# Fitting a helical minibinder to a Methylobacterium DUF6894 protein

The surface covered by the binder joins a helix to neighboring strands and loops, mixing nonpolar side chains with acidic ones. It belongs to a DUF6894 domain-containing protein from Methylobacterium.

Target sequence: MAPRFYLDLIDGDETVPDEGGLETPDLDAATAHAQAVLREIRLAGRLTGALGPWEIVIRDARGRALRRIAVS

Starting binder, a 93-residue minibinder: SLLSIEQAEAGIKLVEEAKEIVKEEGNTDEAREEIMEKLEEVVKENGISEESAEKVREIFRHAIYAPNVDEALKALLFVFKYMLKKEKKKENN

Folding the sequences together gives this model.
Amino acid sequence: MAPRFYLDLIDGDETVPDEGGLETPDLDAATAHAQAVLREIRLAGRLTGALGPWEIVIRDARGRALRRIAVS
Amino acid sequence: SLLSIEQAEAGIKLVEEAKEIVKEEGNTDEAREEIMEKLEEVVKENGISEESAEKVREIFRHAIYAPNVDEALKALLFVFKYMLKKEKKKENN
Repeated sequence: MAPRFYLDLIDGDETVPDEGGLETPDLDAATAHAQAVLREIRLAGRLTGALGPWEIVIRDARGRALRRIAVS
Repeated sequence: SLLSIEQAEAGIKLVEEAKEIVKEEGNTDEAREEIMEKLEEVVKENGISEESAEKVREIFRHAIYAPNVDEALKALLFVFKYMLKKEKKKENN
């Protein structure tokens, strides 16, 4: 059974929680997906004028924050 | 603001429908056309201004032609939810 990870979007103090999550083999696979999703979020933000900075926090099913993804 | 609360809620529902269309039909030319037709109905039914509609069309078109549509649609869902959250915060101040 593949673990489920949740990719929460962070903008300063604001959090957009990931209600659905995704099943991936491990945290490294979840990280690759999170990086790709963040790239797409930034592109959509540029097209619509929505401002960042945005980060993604990867959480497990118990709610533990496992990794934070930012673009430098 | 690009979208009102109600308009952002409609955008969220449209992304969820787009995900289901792609799941059921694959990311075919027919699925893409169906998604864009539904987008036009959302624009009309929710009174989205032409200026805002053009930006929304562009992000949907980008997503459905992206190399990984599932990741692009997940990103779009975040963008609409982010817009909704920001708009709700304005109304509570």

The target's helical region presents His33, Val37, Glu40, Ile41, Ala44 and Thr48, while the strand side offers Leu9, Asp11, Val16 and Asp18. The binder meets them mainly through its third and fourth helices. All structures here are computed models, and the outcomes are predictions drawn from them, not measurements. Each round makes its swaps in the binder, starting from the best design so far.

## Round 1: A75N/K85N

Binder Ala75 rests against target Glu40 and Ile41, while Lys85 touches Glu14 and hydrogen-bonds to the Thr15 backbone. Predicted binding after A75N/K85N is far worse than that of the starting design. No reliable pose emerges. Asparagine may be too large and polar for alanine's place, and too short to replace lysine.

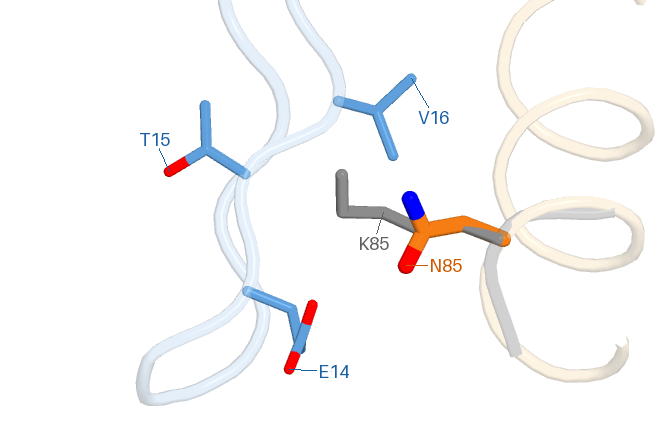
K85N, overlaid on the earlier pose near Glu14, Thr15 and Val16, with the old side chain gray, the new one orange and target residues blue. Only one of the repeated predictions is pictured each time, with dashes for its possible hydrogen bonds; the text counts only contacts that most of the models share.

## Round 2: A75R/K89N

Ala75 changes together with Lys89, which forms a salt bridge with target Glu14. The modelled effect of A75R/K89N on target engagement is a large reduction. The binder finds no convincing placement, perhaps because arginine crowds the target helix while asparagine gives up a charge pair.

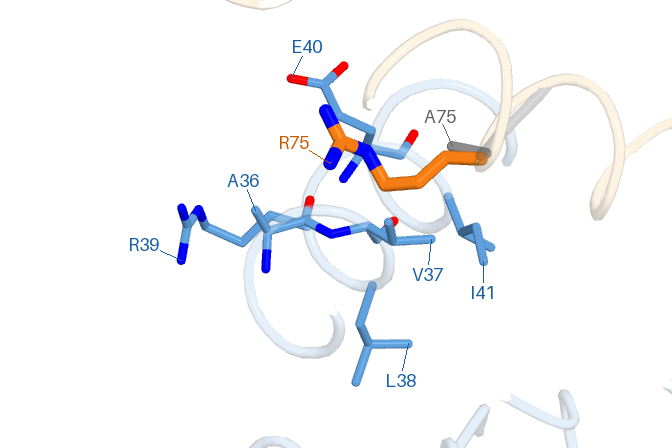
A75R, overlaid on the earlier pose near target Val37, Glu40 and Ile41.

## Round 3: V79Y/K81W

Binder Val79 contacts target Ile41, and Lys81 lies against Val16 while pairing with Glu19. With V79Y/K81W, the predicted association deteriorates. Tyr79 reaches Ala44 and Ala50 and hydrogen-bonds to Thr48, while Trp81 keeps only Val16. The new contacts may not repay the lost salt bridge and Lys85's lost backbone bond.

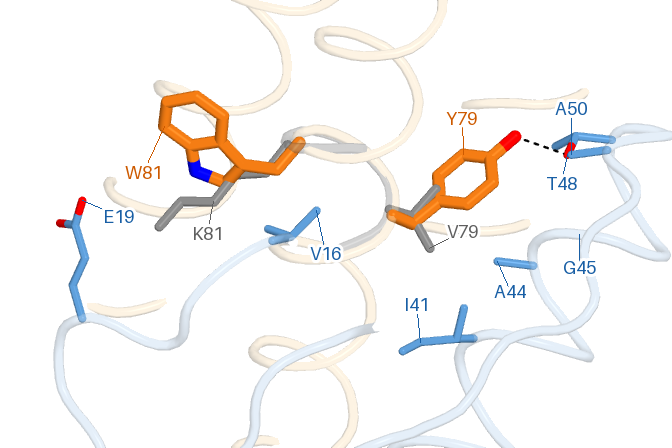
V79Y/K81W beside target Val16, Glu19, Ala44 and Thr48.

## Round 4: A75M/Y82P

Ala75 changes alongside Tyr82, which touches target Val16 and Trp54 and hydrogen-bonds to Asp11 and the Leu51 backbone. The A75M/Y82P variant's predicted grip is far looser than before. No dependable pose results. Proline removes the ring and probably distorts helix 4, while methionine may overfill alanine's space.

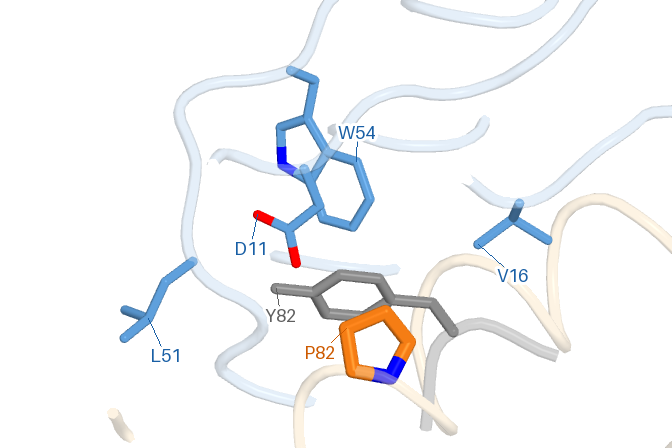
Y82P with target Asp11, Val16, Leu51 and Trp54.

## Round 5: H62Y/K81Q

His62, on binder helix 3, hydrogen-bonds to target Glu40 and touches Leu43; Lys81 contacts Val16 and Glu19. Computed binding after H62Y/K81Q is far worse than that of the best design so far. Tyr62 keeps both neighbors without the hydrogen bond, and Gln81 makes no lasting contact. Losing polar partnerships with both glutamates is a plausible cause.

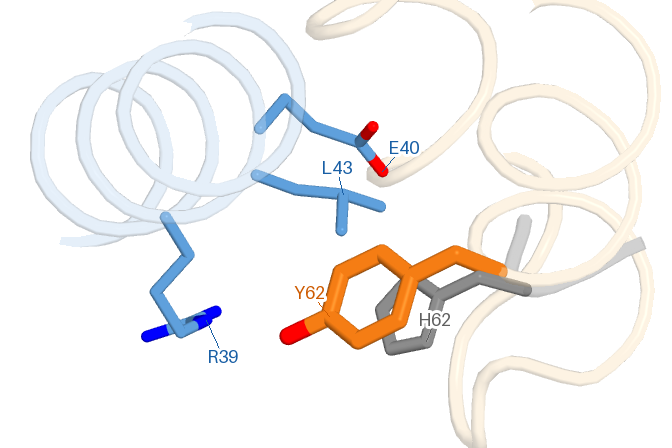
H62Y near target Arg39, Glu40 and Leu43, with the old binder overlaid on the new pose.

## Round 6: Y82F/K86Q

Binder Tyr82 hydrogen-bonds to target Asp11 and Leu51, whereas Lys86 only grazes Asp11. The predicted effect of Y82F/K86Q on engagement is a reduction. Phe82 still lies against Asp11 and Trp54 but cannot form either bond. Since Gln86 grazes Asp11 much as lysine does, the missing hydroxyl is the likelier explanation.

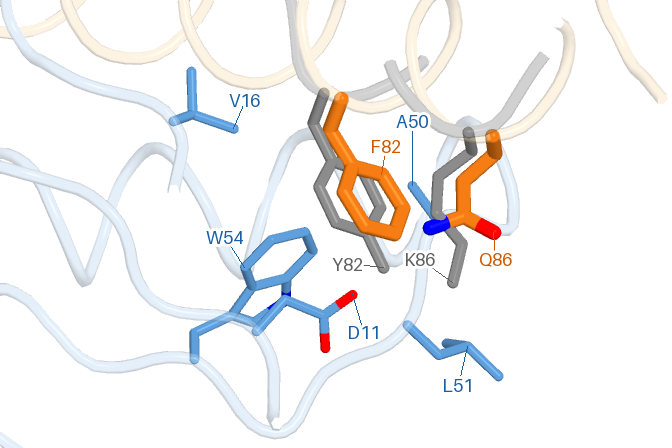
Y82F/K86Q beside target Asp11, Ala50, Leu51 and Trp54.

## Round 7: E71K/A72M

On binder helix 4, Glu71 hydrogen-bonds to target His33 and touches Val37, while Ala72 meets Glu40. With E71K/A72M, the modelled association deteriorates sharply. Lys71 lies against His33 and Ala36 without the bond, Met72 contacts Leu43, and helix 3 loses several contacts while gaining another. The longer side chains may unsettle how the binder sits.

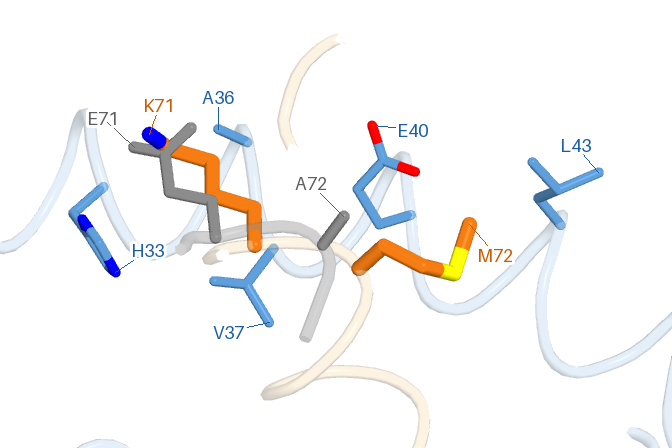
E71K/A72M near target His33, Ala36, Glu40 and Leu43.

## Round 8: K74N/F78V

Binder Lys74 pairs with target Asp18, and Phe78 spreads across Leu9, Val16, Asp18, Val37 and Ile41. The K74N/F78V variant's predicted grip is much looser than before. Asn74 loses steady contact, and Val78 retains only Leu9 and Ile41. Both replacements seem too short to reach Asp18, and the salt bridge is gone.

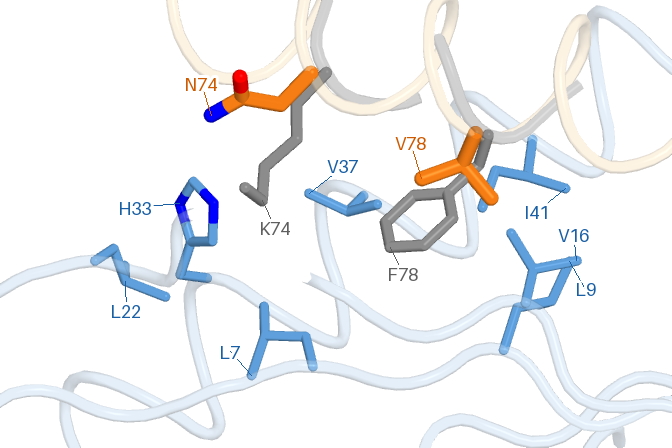
K74N/F78V with target Leu9, Val16, Val37 and Ile41.

## Round 9: L2Y/A75R

Leu2, in the binder's opening loop, touches target Thr48; Ala75 faces Glu40 and Ile41. Predicted binding after L2Y/A75R is far worse than that of the best design so far. The model yields no trustworthy pose. Arginine at 75 has now fared this way with different partner swaps, suggesting that it does not fit.

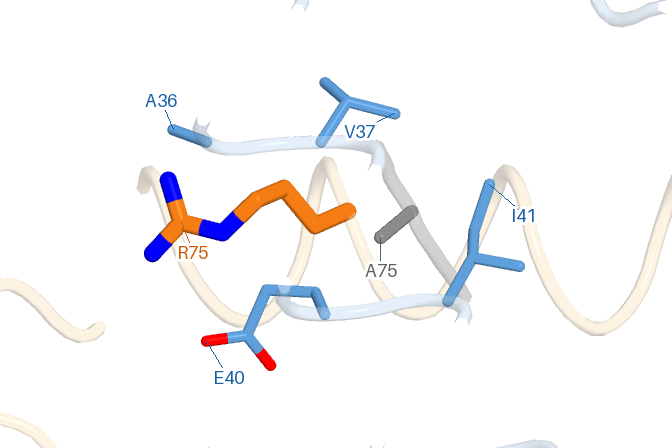
A75R beside target Ala36, Val37, Glu40 and Ile41.

## Round 10: E58I/V79L

Glu58, on binder helix 3, lies against target Leu47, and Val79 against Ile41. The computed effect of E58I/V79L on engagement is an improvement, and both swaps are carried forward. Ile58 only brushes Leu47, while Leu79 now reaches Ala44 and Trp54. Leucine's extra length plausibly fills a nonpolar gap, and it suits a helix better than valine, though neither swap is tested alone.

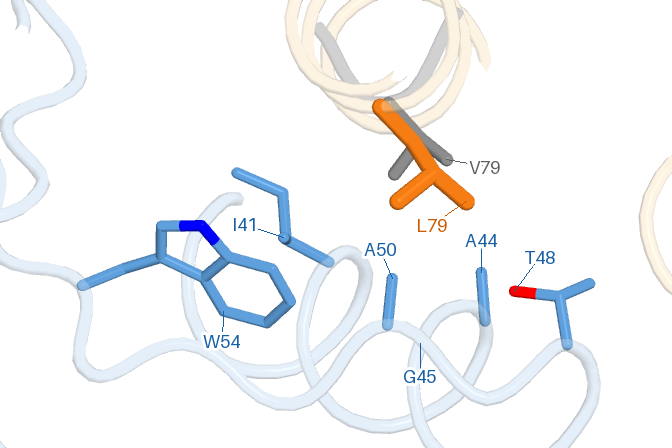
V79L among target Ile41, Ala44, Thr48 and Trp54.

## Round 11: L79Y/K81M

In the updated binder, Leu79 contacts target Ala44 and Trp54, and Lys81 touches Val16. With L79Y/K81M, the predicted association deteriorates greatly. Tyr79 again hydrogen-bonds to Thr48 but leaves Trp54, while Met81 keeps Val16. The rigid ring may fit less well than leucine, and methionine removes a positive charge near Glu19.

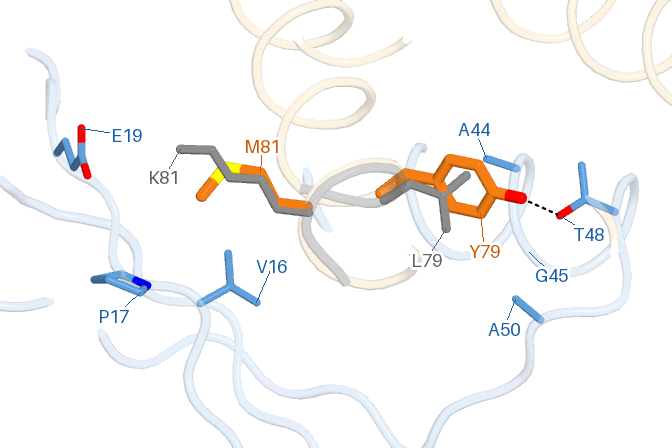
L79Y/K81M near target Val16, Glu19, Ala44 and Thr48.

## Round 12: I58L/L79A

Binder Ile58 skims target Leu47, while Leu79 spans Ala44 and Trp54. The I58L/L79A variant's modelled grip is far looser than before. Leu58 settles against Leu47, but Ala79 loses Trp54 and scarcely reaches Ala44. The space left empty at 79 probably outweighs the added contact at 58.

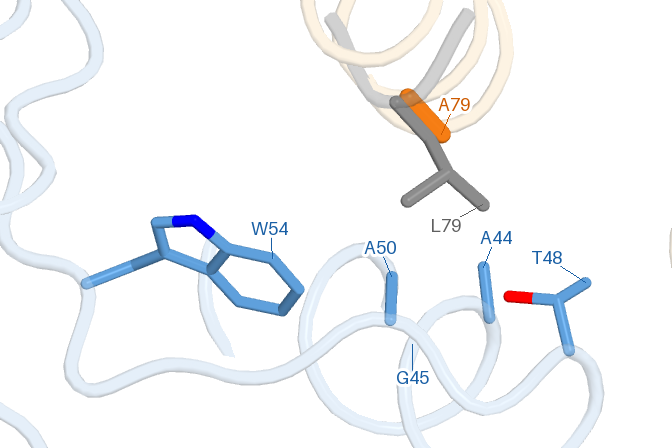
L79A with target Ala44, Thr48 and Trp54.

## Round 13: E71I/F78L

Binder Glu71 hydrogen-bonds to target His33 and touches Val37; Phe78 covers the patch from Leu9 and Val16 to Ile41. Predicted binding after E71I/F78L is better than that of the best design so far, and both swaps are kept.

Ile71 gives up the hydrogen bond but nestles against His33, Ala36 and Val37, while Leu78 keeps only Asp18 and Ile41. Nearby, Lys74 gains a bond to the target's Gly21 backbone, Ala75 reaches Val37, and Tyr82 reaches Leu9. A nonpolar side chain at 71 and a slimmer one at 78 may together let helix 4 sit more snugly.

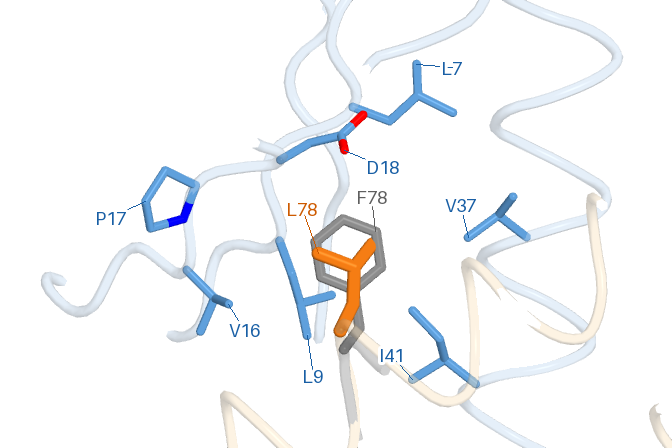
F78L among target Leu9, Val16, Asp18, Val37 and Ile41.

## Round 14: A75S/K85M

Binder Ala75 now touches target Val37, Glu40 and Ile41, and Lys85 bonds to the Thr15 backbone. The predicted effect of A75S/K85M on engagement is a reduction. Ser75 hydrogen-bonds to the Val37 backbone but loses Ile41, Met85 trades its bond for contact with Glu14 and Val16, and Leu79 leaves Trp54. A hydroxyl may be a poor exchange for nonpolar packing here.

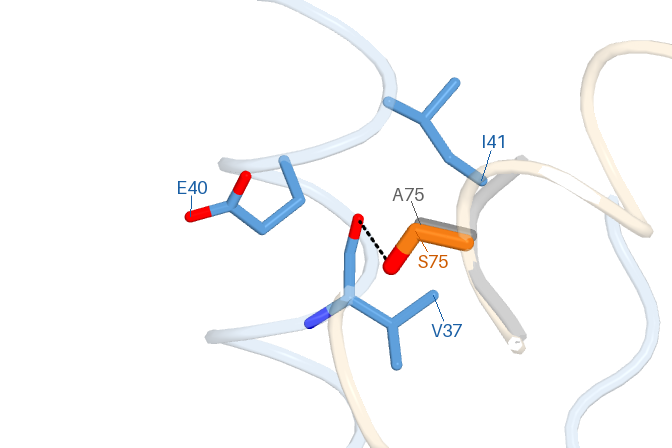
A75S beside target Val37, Glu40 and Ile41.

## Round 15: G47K/A75G

Gly47 sits in a binder loop without steady target contact, while Ala75 lies against the target helix. With G47K/A75G, the computed association deteriorates. Lys47 also stays clear, and Gly75 hardly reaches Val37 and Ile41. Removing the methyl group probably costs both packing and helix stability.

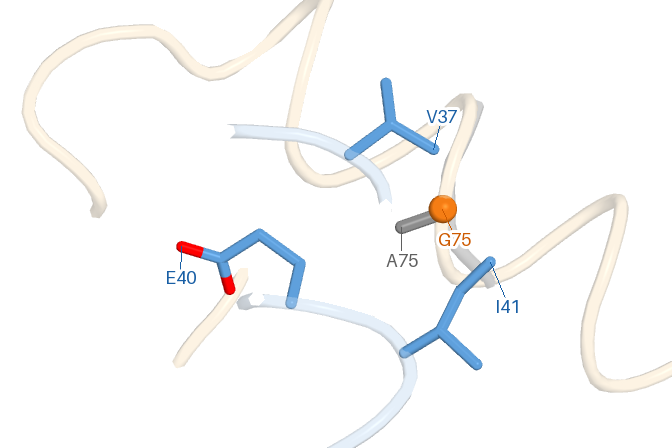
A75G near target Val37, Glu40 and Ile41.

## Round 16: A75G/M83V

Ala75 changes together with Met83, which lightly brushes target Thr48 and Ala50. The A75G/M83V variant's predicted grip is looser than before. Gly75 again makes only faint contact, Val83 grazes Ala50, and binder Lys55 and Ile59 leave Thr48. Glycine is common to this round and the previous one, which strengthens the case for alanine's methyl.

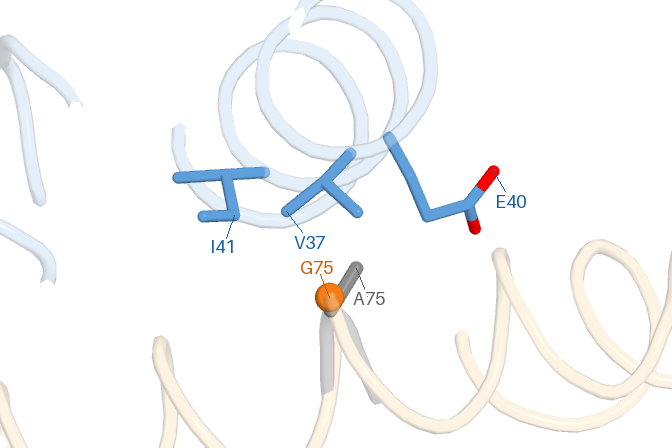
A75G with target Val37, Glu40 and Ile41.

## Round 17: A72I/K74W

Binder Ala72 only skims target Glu40, while Lys74 pairs with Asp18, bonds to the Gly21 backbone and touches Val37. Modelled binding after A72I/K74W is far worse than that of the best design so far. Ile72 presses against Glu40, and Trp74 covers Asp18, Gly21, Leu22 and Val37. Broader contact apparently cannot replace lysine's polar bonds, although bulk at 72 may also contribute.

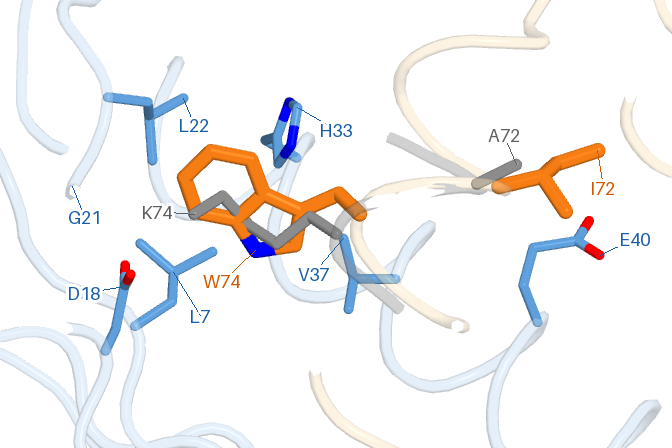
A72I/K74W near target Asp18, Gly21, Leu22 and Glu40.

## Round 18: A75V/L78R

Binder Ala75 and Leu78 both touch target Ile41, with Ala75 also on Val37 and Glu40, and Leu78 on Asp18. The predicted effect of A75V/L78R on engagement is a large reduction. Arg78 pairs with Asp18 and bonds to the Leu7 backbone, but neither new residue contacts Ile41. Burying a charge among nonpolar residues may cost more than these bonds return, and valine may crowd the helix.

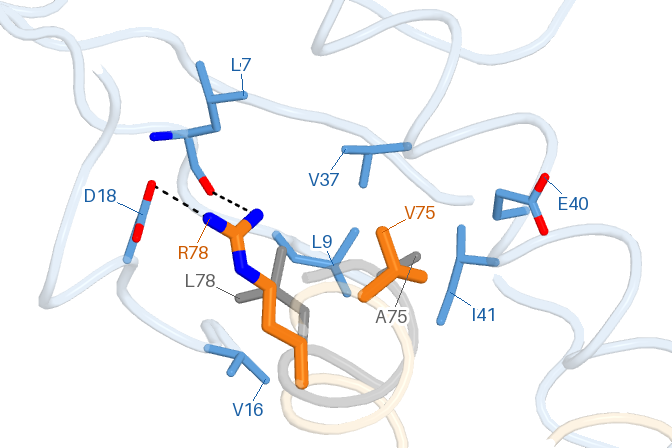
A75V/L78R among target Leu7, Asp18, Val37 and Ile41.

## What this target wants from a binder

The best design overall comes from round 13 and carries E58I/E71I/F78L/V79L. It is predicted to bind far better than the starting design, with a confidently modelled interface.

Final binder: SLLSIEQAEAGIKLVEEAKEIVKEEGNTDEAREEIMEKLEEVVKENGISEESAEKVRIIFRHAIYAPNVDIALKALLLLFKYMLKKEKKKENN

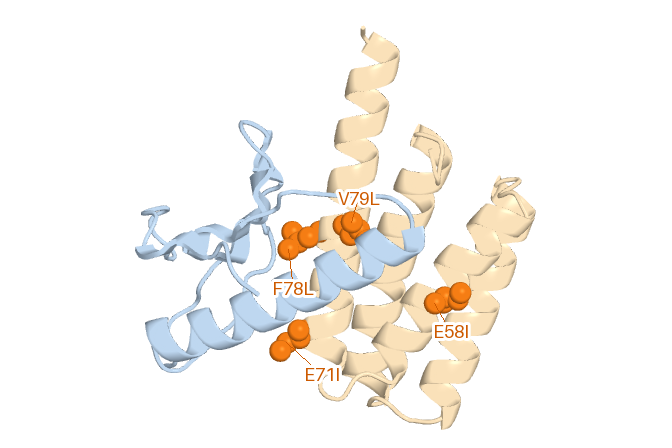
The final complex, with the target pale blue, the binder pale orange and side chains that differ from the start as orange spheres.

Because the swaps come in pairs, preferences at single positions remain inferences. The predictions favor a closely fitted aliphatic core on binder helix 4: isoleucine at 71 against target His33, Ala36 and Val37, leucine at 78 on Ile41, and leucine at 79 reaching Ala44 and Trp54. Position 75 appears to need alanine, since every variant with a larger, smaller or more polar residue there fares worse.

Around this core, the predictions favor keeping polar partners for the target's acids. In the final model, binder Lys74, Lys81, Lys86 and Lys89 pair with Asp18, Glu19, Asp11 and Glu14, respectively, and Lys85 bonds to the Thr15 backbone. Tyr82 supplies a ring for Trp54 and a hydroxyl for Asp11. On helix 3, His62 bonds to Glu40, and Ile59 covers Ala44, Leu47 and Thr48.

The predictions disfavor bulk at 72 and 75, positive charge at 71 or 78, too short a side chain at 78 or 79, tyrosine at 79, proline within helix 4, and neutral replacements for the lysines facing the target's acidic edge.